Scientist: The target is a LytTR family transcriptional regulator from Fibrella rubiginis, possibly just one domain of it: MPKQGQQQLAVSELVYLRSEGNYTWLFWTNGQQTLLPRTLKYVEAKLPANAFVRLHRHHTVNSSHVVGVCQKVTGLVVRLSNGQSLVVARRRRSQILKQFQSLYERLENRP

The starting nanobody, numbered sequentially along its chain, is: DVQLVESGGGLVQPGGSLRLSCAASESTSIIYAMAWYRQGPGEQRELVAVIQIDGSTIYADSVKGRFTISRDNAKNMVYLLMSNLRPEDTAVYYCNRSRTDPWGQGTQVTVSS

Modelled complex:
């Protein structure tokens, strides 16, 4: 894994990935962002099995950093530990809801 | 929110040079990779160059050897030196942190004889 600042970061500190053409942006817990000259598919293949989940053609998230899932007018949204919210592709909504069922925030169940 | 202001664009002949500047509104403790993107007429916005936290750089193949990205963290400035410009470099140029920030207005570069 690439170094961030003056220290190498572990995969557990990786919050999510975003594709950029043939490149992949990595987003870390300390707020840093790095770019790898590799496709999202390539980078995903190097990550621990079942630790990351694809939300969308451009976004893959670390499951341990998902802190909420909620239905919004614009679609299903995953909320991450770094404060980011990412939209889930329509084709992946059922999978994401099943995987993160305990984190699903139904509006009628909130004060 | 970080506001980004691009400048330095203009009309230039093929083979010419320009230096673009990107000023960020937040001056303290931001340690991010910074990028230049461009959007030509009818095209999607594409990555042009990145300068990473450790100072290493990545360039799109179409600009390698012609463009140089640099930054001055003390001034919160990012630069793009463009040399040997070609008509296909014509675009609105934007800076951003990996598409994370609101886009600025950009700066138009037009390469035409």
């Amino acid at each position: 894994m690439p170094k961030q600042g003056q220290q190498q970061l572990a995969v557990s500190e990786l919050v999510y990935l975003r594709s950029e053409g043939n490149y992949t942006w990595l987003f870390w817990t300390n707020g840093q962002q790095t770019l790898l000259p590799r496709t999202l598919k390539y980078v995903e293949a190097k990550l621990p099995a079942n630790a990351f989940v694809r939300l969308h053609r451009h976004h893959t998230v670390n499951s341990s950093h998902v802190v909420g899932v909620c239905q919004k007018v614009t679609g299903l949204v995953v909320r991450l530990s770094n404060g980011q919210s990412l939209v889930v592709a329509r084709r992946r909504r059922s999978q994401i809801l099943k995987q993160f069922q305990s984190l699903y925030e139904r509006l009628e169940n909130r004060p | 929110d970080v506001q980004l202001v691009e400048s330095g664009g203009g009309l230039v002949q093929p083979g010419g040079s320009l230096r673009l500047s990107c000023a960020a509104s937040e001056s303290t403790s931001i340690i991010y990779a910074m990028a230049w993107y461009r959007q030509g007429p009818g095209e999607q916005r594409e990555l042009v160059a990145v300068i990473q936290i450790d100072g290493s750089t990545i360039y799109a193949d179409s600009v390698k050897g012609r463009f140089t990205i640099s930054r001055d963290n003390a001034k919160n400035m990012v630069y793009l030196l463009m040399s040997n410009l070609r008509p296909e470099d014509t675009a609105v140029y934007y800076c951003n942190r990996s598409r994370t920030d609101p886009w600025g207005q950009g700066t138009q570069v037009t390469v035409s004889s």

Colleague: Every structure and binding outcome here is a computed prediction, not a measurement.

Scientist: In the first round, does V50Y in CDR2 leave the target bound more firmly than the starting design does?

Colleague: No, less firmly, the prediction says. V50 rests against the target's W25 and L35, whereas the tyrosine variant cannot be placed reliably. Valine probably suits a snug hydrophobic space that a large ring would crowd, so it stays.

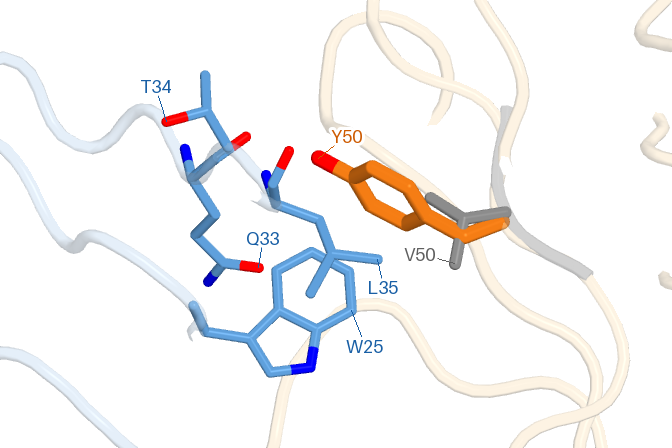
V50Y is laid onto the earlier pose beside target W25, Q33, T34 and L35, with the old side chain gray, the new one orange and target residues blue. Only one of the repeated predictions is pictured each time, with dashes for its possible hydrogen bonds; the text goes by what most predictions agree on, which may be fewer bonds.

Scientist: If Y59I were made, also in CDR2, would binding suffer?

Colleague: No, predicted binding actually improves. Y59 makes a backbone hydrogen bond to the target's Y23, while isoleucine only grazes that residue. The binder's Q52 also loses its packing against target L35. These losses don't explain the gain, but Y59I enters the working design.

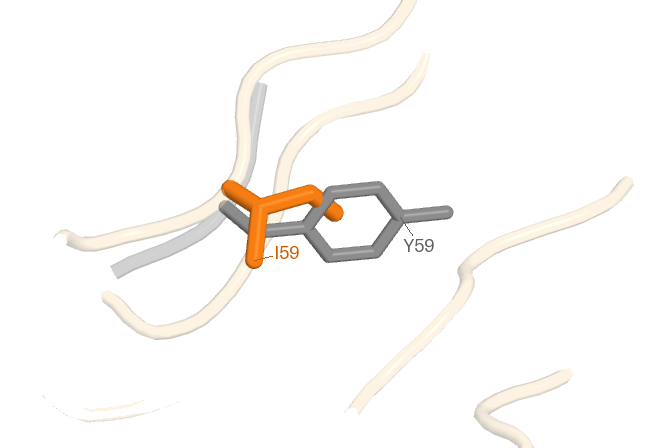
Y59I is shown close up, with no target residue near enough to draw.

Scientist: Does the CDR2 pair Q52I and I53N improve binding, or is it a liability?

Colleague: It's a large predicted liability. Q52 hydrogen-bonds to the backbone of target L35, and I53 leans on target Q32. With both replaced, no dependable binding arrangement emerges. Isoleucine's side chain cannot make glutamine's hydrogen bond, which may matter, but either mutation could be responsible. Neither is kept.

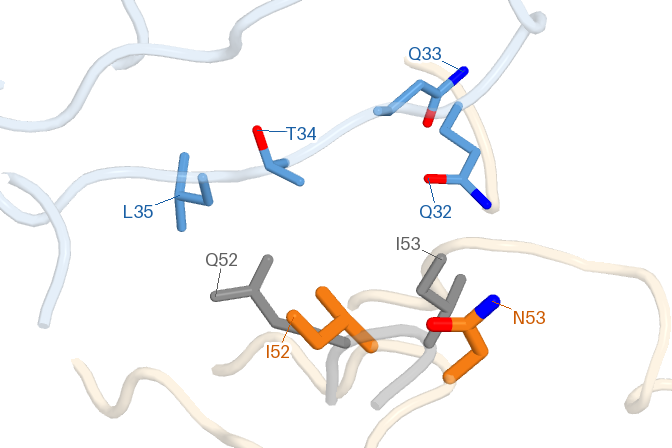
Q52I and I53N are laid onto the earlier pose beside target Q32, Q33, T34 and L35.

Scientist: Relative to the working design, is T100Q in CDR3 a tighter or a looser binder?

Colleague: Neither; predicted affinity is about the same. T100 now only brushes the target's R18 and Q33, and glutamine brushes F27 and Q33. One marginal set of contacts seems to replace another, and the working design keeps threonine.

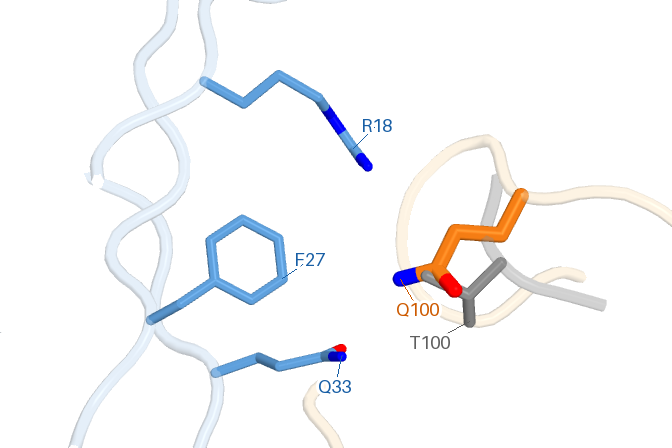
T100Q is shown with target R18, F27 and Q33.

Scientist: Is the version with Q52M alone a better binder than the working design?

Colleague: No, it's predicted to be far poorer, and its position on the target is uncertain. Methionine is similar in size to glutamine but lacks the amide that bonds to the backbone of target L35. That suggests the site needs a polar partner, so Q52 stays.

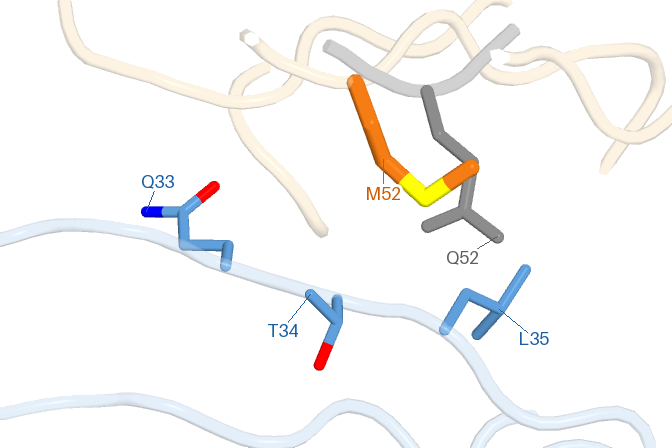
Q52M is shown with target Q33, T34 and L35.

Scientist: Does A33L in CDR1 hold the target more firmly?

Colleague: No, less firmly in the model. Alanine sits against the target's W25. Leucine reaches W25, Q33 and T34, but the binder shifts. Its I30 and Y32 gain backbone hydrogen bonds to target Q32, and Y32 also bonds to target N30. Meanwhile the framework residues Y37 and L47 lose their hold on target E20. The extra bulk seems to buy CDR1 contacts at the framework's expense, so we keep alanine.

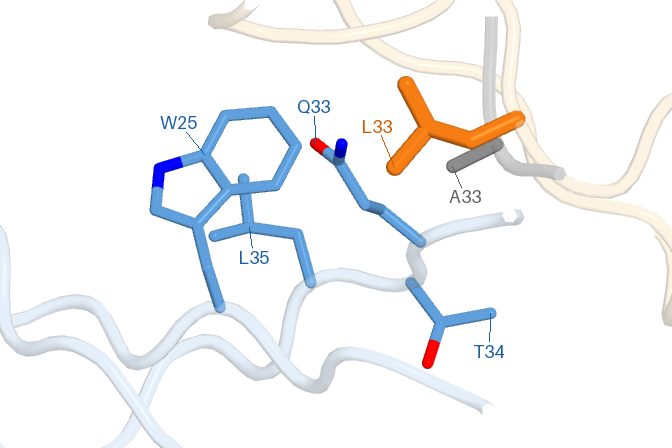
A33L is shown with target W25, Q33, T34 and L35, with the old binder laid onto the new pose.

Scientist: Would binding suffer with A33P instead?

Colleague: Yes, it's expected to suffer, and the model settles on no clear placement. Proline restricts the backbone and removes its amide hydrogen, which may disturb the fit against target W25. Both replacements point toward a small, simple side chain, and A33 remains.

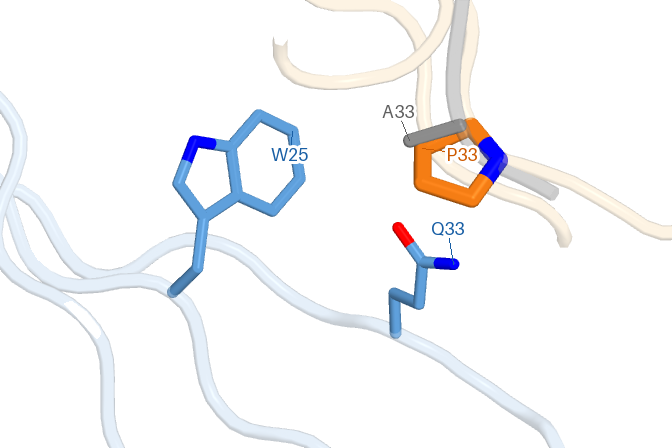
A33P is shown with target W25 and Q33.

Scientist: Does I58Y in CDR2 help, or is it a liability?

Colleague: It's a major liability in the prediction. I58 makes hydrophobic contact with the target's Y23 and L35, and the variant has no trustworthy pose to compare. Branched isoleucine may fit that surface better than a flat ring in this setting. I58 is retained.

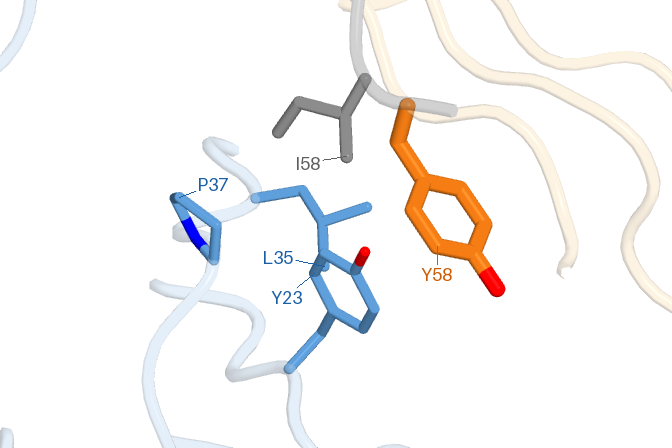
I58Y is shown with target Y23, L35 and P37.

Scientist: Is R99D in CDR3 tighter or looser?

Colleague: Much looser, as modelled. R99 lies against the target's E20 and forms a salt bridge with it, while the aspartate variant cannot be positioned with any certainty. Placing a negative charge near that glutamate plausibly causes repulsion. This doesn't establish that the salt bridge itself is needed, but the mutation is dropped.

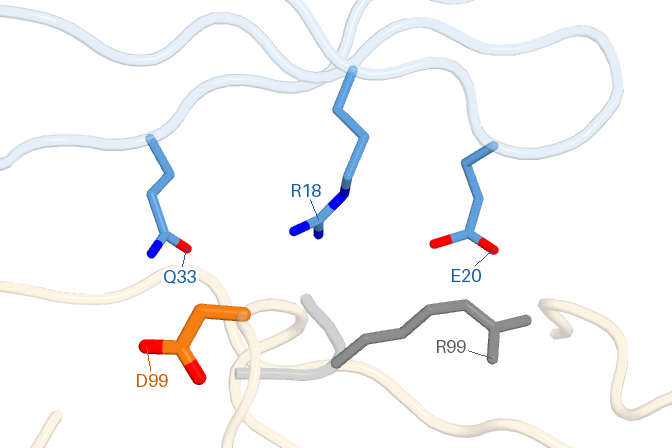
R99D is laid onto the earlier pose beside target R18, E20 and Q33.

Scientist: Do I30S in CDR1 plus S98G and T100Q in CDR3 make a better binder?

Colleague: Yes, a better one by prediction, and all three are carried forward. Binder position 30 has no stable contact before or after. S98 bonds through its backbone to target R18, lies against W25 and hydrogen-bonds to Q33; glycine only skims those residues and F27. Q100 now rests on target F27, and the binder's R97 gains a backbone hydrogen bond to Q33. However, binder R99 comes up against the like-charged R18, and binder L47 leaves target Y23.

Glycine may let the loop settle differently. T100Q was neutral alone, but that doesn't tell us which mutation earns the credit here.

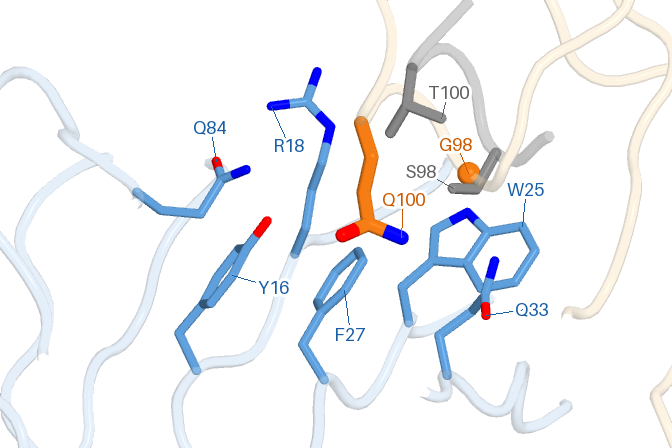
S98G and T100Q are shown with target Y16, R18, W25, F27, Q33 and Q84.

Scientist: Does G98E give a firmer hold than this working design?

Colleague: No, the predicted hold is far weaker, with no reliable pose. G98 lies lightly against the target's R18, W25, F27 and Q33. Glutamate might seem a natural partner for R18, but there may be too little room, or the loop may need a small, adaptable residue. Glycine stays.

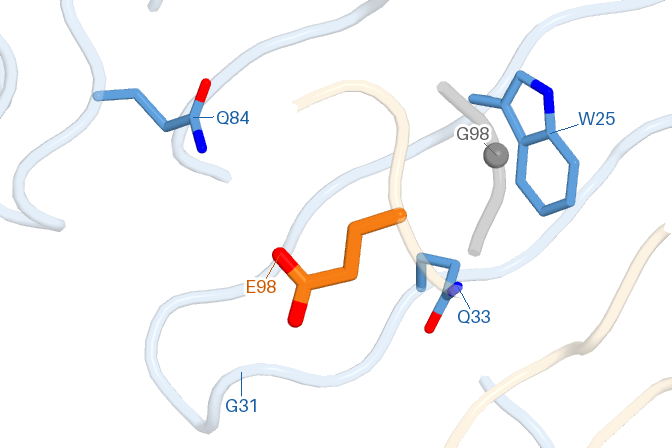
G98E is laid onto the earlier pose beside target W25, G31, Q33 and Q84.

Scientist: Would binding suffer with D54E in CDR2 together with G98L?

Colleague: Yes, severely, according to the model, which cannot place this variant convincingly. D54 has no lasting target contact, while leucine adds bulk where glycine skims target W25 and its neighbours. Crowding at 98 would fit the glutamate result, though D54E could contribute. Both are discarded.

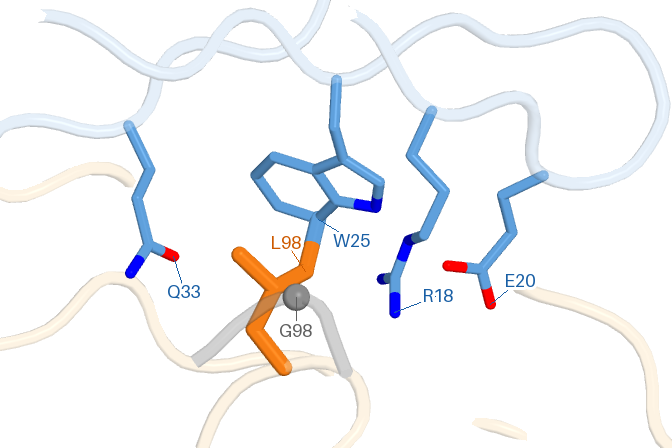
G98L is shown with target R18, E20, W25 and Q33.

Scientist: Are Q52G and I59F in CDR2, with R99Y in CDR3, an improvement or a liability?

Colleague: A large predicted liability, and the binding arrangement is unresolved. Glycine removes the side chain that bonds to the backbone of target L35. Phenylalanine replaces an isoleucine that hardly reaches target Y23, and tyrosine gives up the salt bridge to target E20. Losing Q52 is a reasonable suspect, but the effects can't be separated. None is kept.

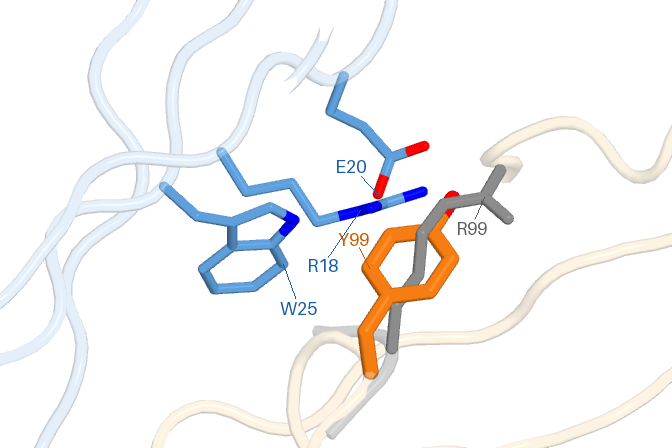
R99Y is laid onto the earlier pose beside target R18, E20 and W25.

Scientist: With T28I in CDR1 and R99S in CDR3, is binding tighter or looser?

Colleague: Tighter, in the prediction, and both join the working design. Position 28 makes no consistent contact either way. Arginine at 99 pairs with target E20 but sits close to the positive R18. Serine instead hydrogen-bonds to R18, nestles against W25, and bonds to Q33 through both side chain and backbone.

Elsewhere, binder Y37 gains a hydrogen bond to target W25, and binder Y32 trades contact with target Q33 for W28. A backbone bond to Q33 appears at binder Q100 and disappears at R97. So the salt bridge is dispensable. A small, neutral residue may fit better near opposite charges, although T28I could share the credit.

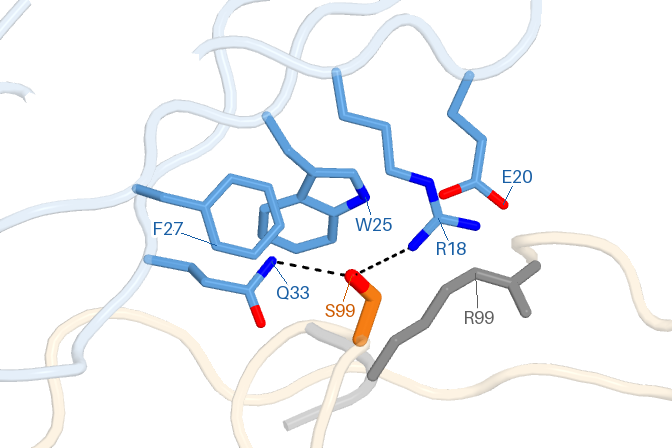
R99S is shown with target R18, E20, W25, F27 and Q33, with the old binder laid onto the new pose.

Scientist: Is the I31L version, changed in CDR1, a better binder?

Colleague: No, it's computed to be much poorer, so I31 stays. Both side chains just graze target Q32. Binder G98 gains a backbone bond to target R18, but Y37 loses its bond to W25, L47 its contact with E20, and S99 its bond to R18. The local contact doesn't explain such a drop; different branching may alter how CDR1 seats the binder.

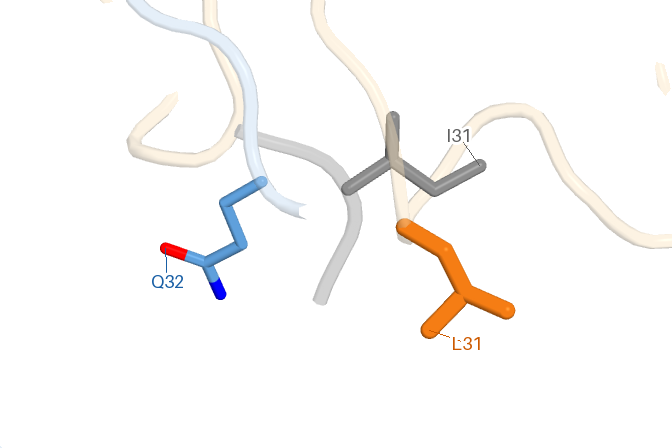
I31L is shown with target Q32.

Scientist: Does D101P in CDR3 leave the target more firmly bound?

Colleague: Yes, more firmly as modelled, and we carry it forward. Neither residue has a persistent target contact. Binder S99 actually loses its bond to target R18, and Q100 loses its backbone bond and packing with target Q33. Proline might steady the loop, or removing the charge might help, but the contacts don't account for the gain.

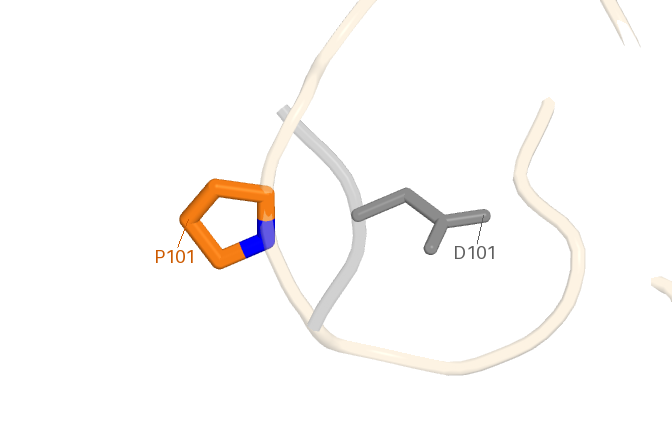
D101P is shown close up, with no target residue within drawing range.

Scientist: Would binding suffer with Y32H in CDR1 plus I58Y and I59M in CDR2?

Colleague: Yes, predicted binding suffers, and none is adopted. Binder Y32 lies against the target's W28, N30, Q32 and T34, hydrogen-bonding to N30 and, through its own backbone, to Q32. The smaller histidine keeps the Q32 and T34 contacts but loses W28 and N30. Y58 touches target Y23, L35 and P37 just as isoleucine does, so the ring can be accommodated here. M59 makes a backbone bond to Y23, and S99 regains its bond to R18. Histidine's shorter reach may be the cost, but I58Y also fared badly alone.

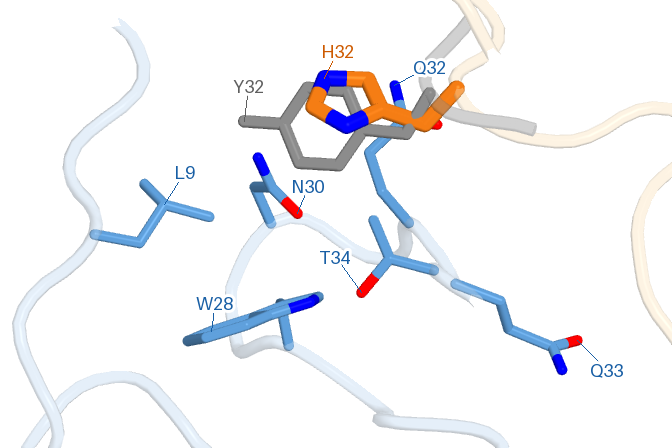
Y32H is shown with target L9, W28, N30, Q32, Q33 and T34.

Scientist: Do I31Y in CDR1 and Q52Y in CDR2 improve binding, or are they a liability?

Colleague: They're a heavy liability in the model, with no credible placement. Large rings replace I31, which lightly touches target Q32, and Q52, which bonds to the backbone of target L35. Each position has already responded badly to a gentler change, so either could be responsible. Both are left out.

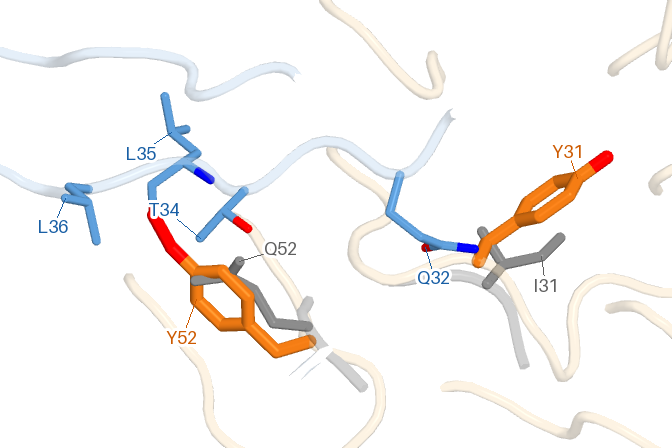
Q52Y and I31Y are shown with target Q32, T34, L35 and L36.

Scientist: Which design comes out best overall?

Colleague: The working design with T28I, I30S, Y59I, S98G, R99S, T100Q and D101P. It is predicted to bind far better than the start, with a confidently modelled interface. Its sequence is: DVQLVESGGGLVQPGGSLRLSCAASESISSIYAMAWYRQGPGEQRELVAVIQIDGSTIIADSVKGRFTISRDNAKNMVYLLMSNLRPEDTAVYYCNRGSQPPWGQGTQVTVSS

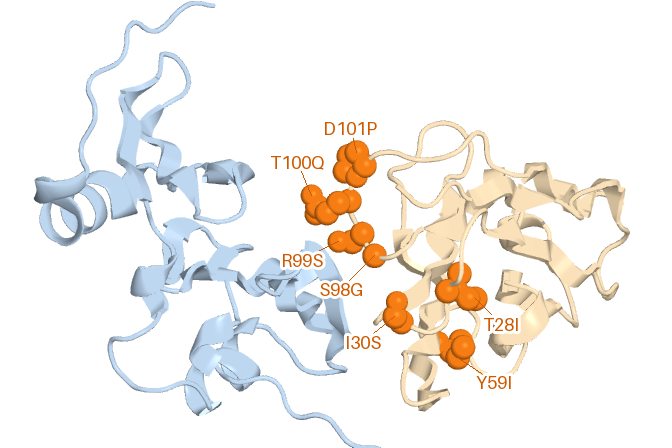
The whole final complex shows the target in pale blue, the binder in pale orange and the side chains that differ from the start as orange spheres.

Scientist: What does this target want from a binder?

Colleague: The predictions favor a close fit to its strands around W25 and L35. Small or branched nonpolar binder residues provide it: A33 and A35 against W25, V50 against W25 and L35, and I58 against Y23, L35 and P37. In the framework, Y37 hydrogen-bonds to target E20 and W25, while L47 rests against E20 and Y23.

They also favor well-placed polar groups. Glutamine at binder 52 bonds to the backbone of target L35, and every variant replacing it fares far worse. Tyrosine at binder 32 spans target W28, N30, Q32 and T34, and the backbone of binder S30 bonds to Q32. In CDR3, the favored combination is glycine at 98, a small neutral serine at 99 meeting target W25 and Q33, glutamine at 100 against F27, and proline at 101.

The predictions argue against extra bulk at binder positions 33, 50, 58 and 98, a negative charge at 99 near target E20, and changes to I31, however light its contact looks.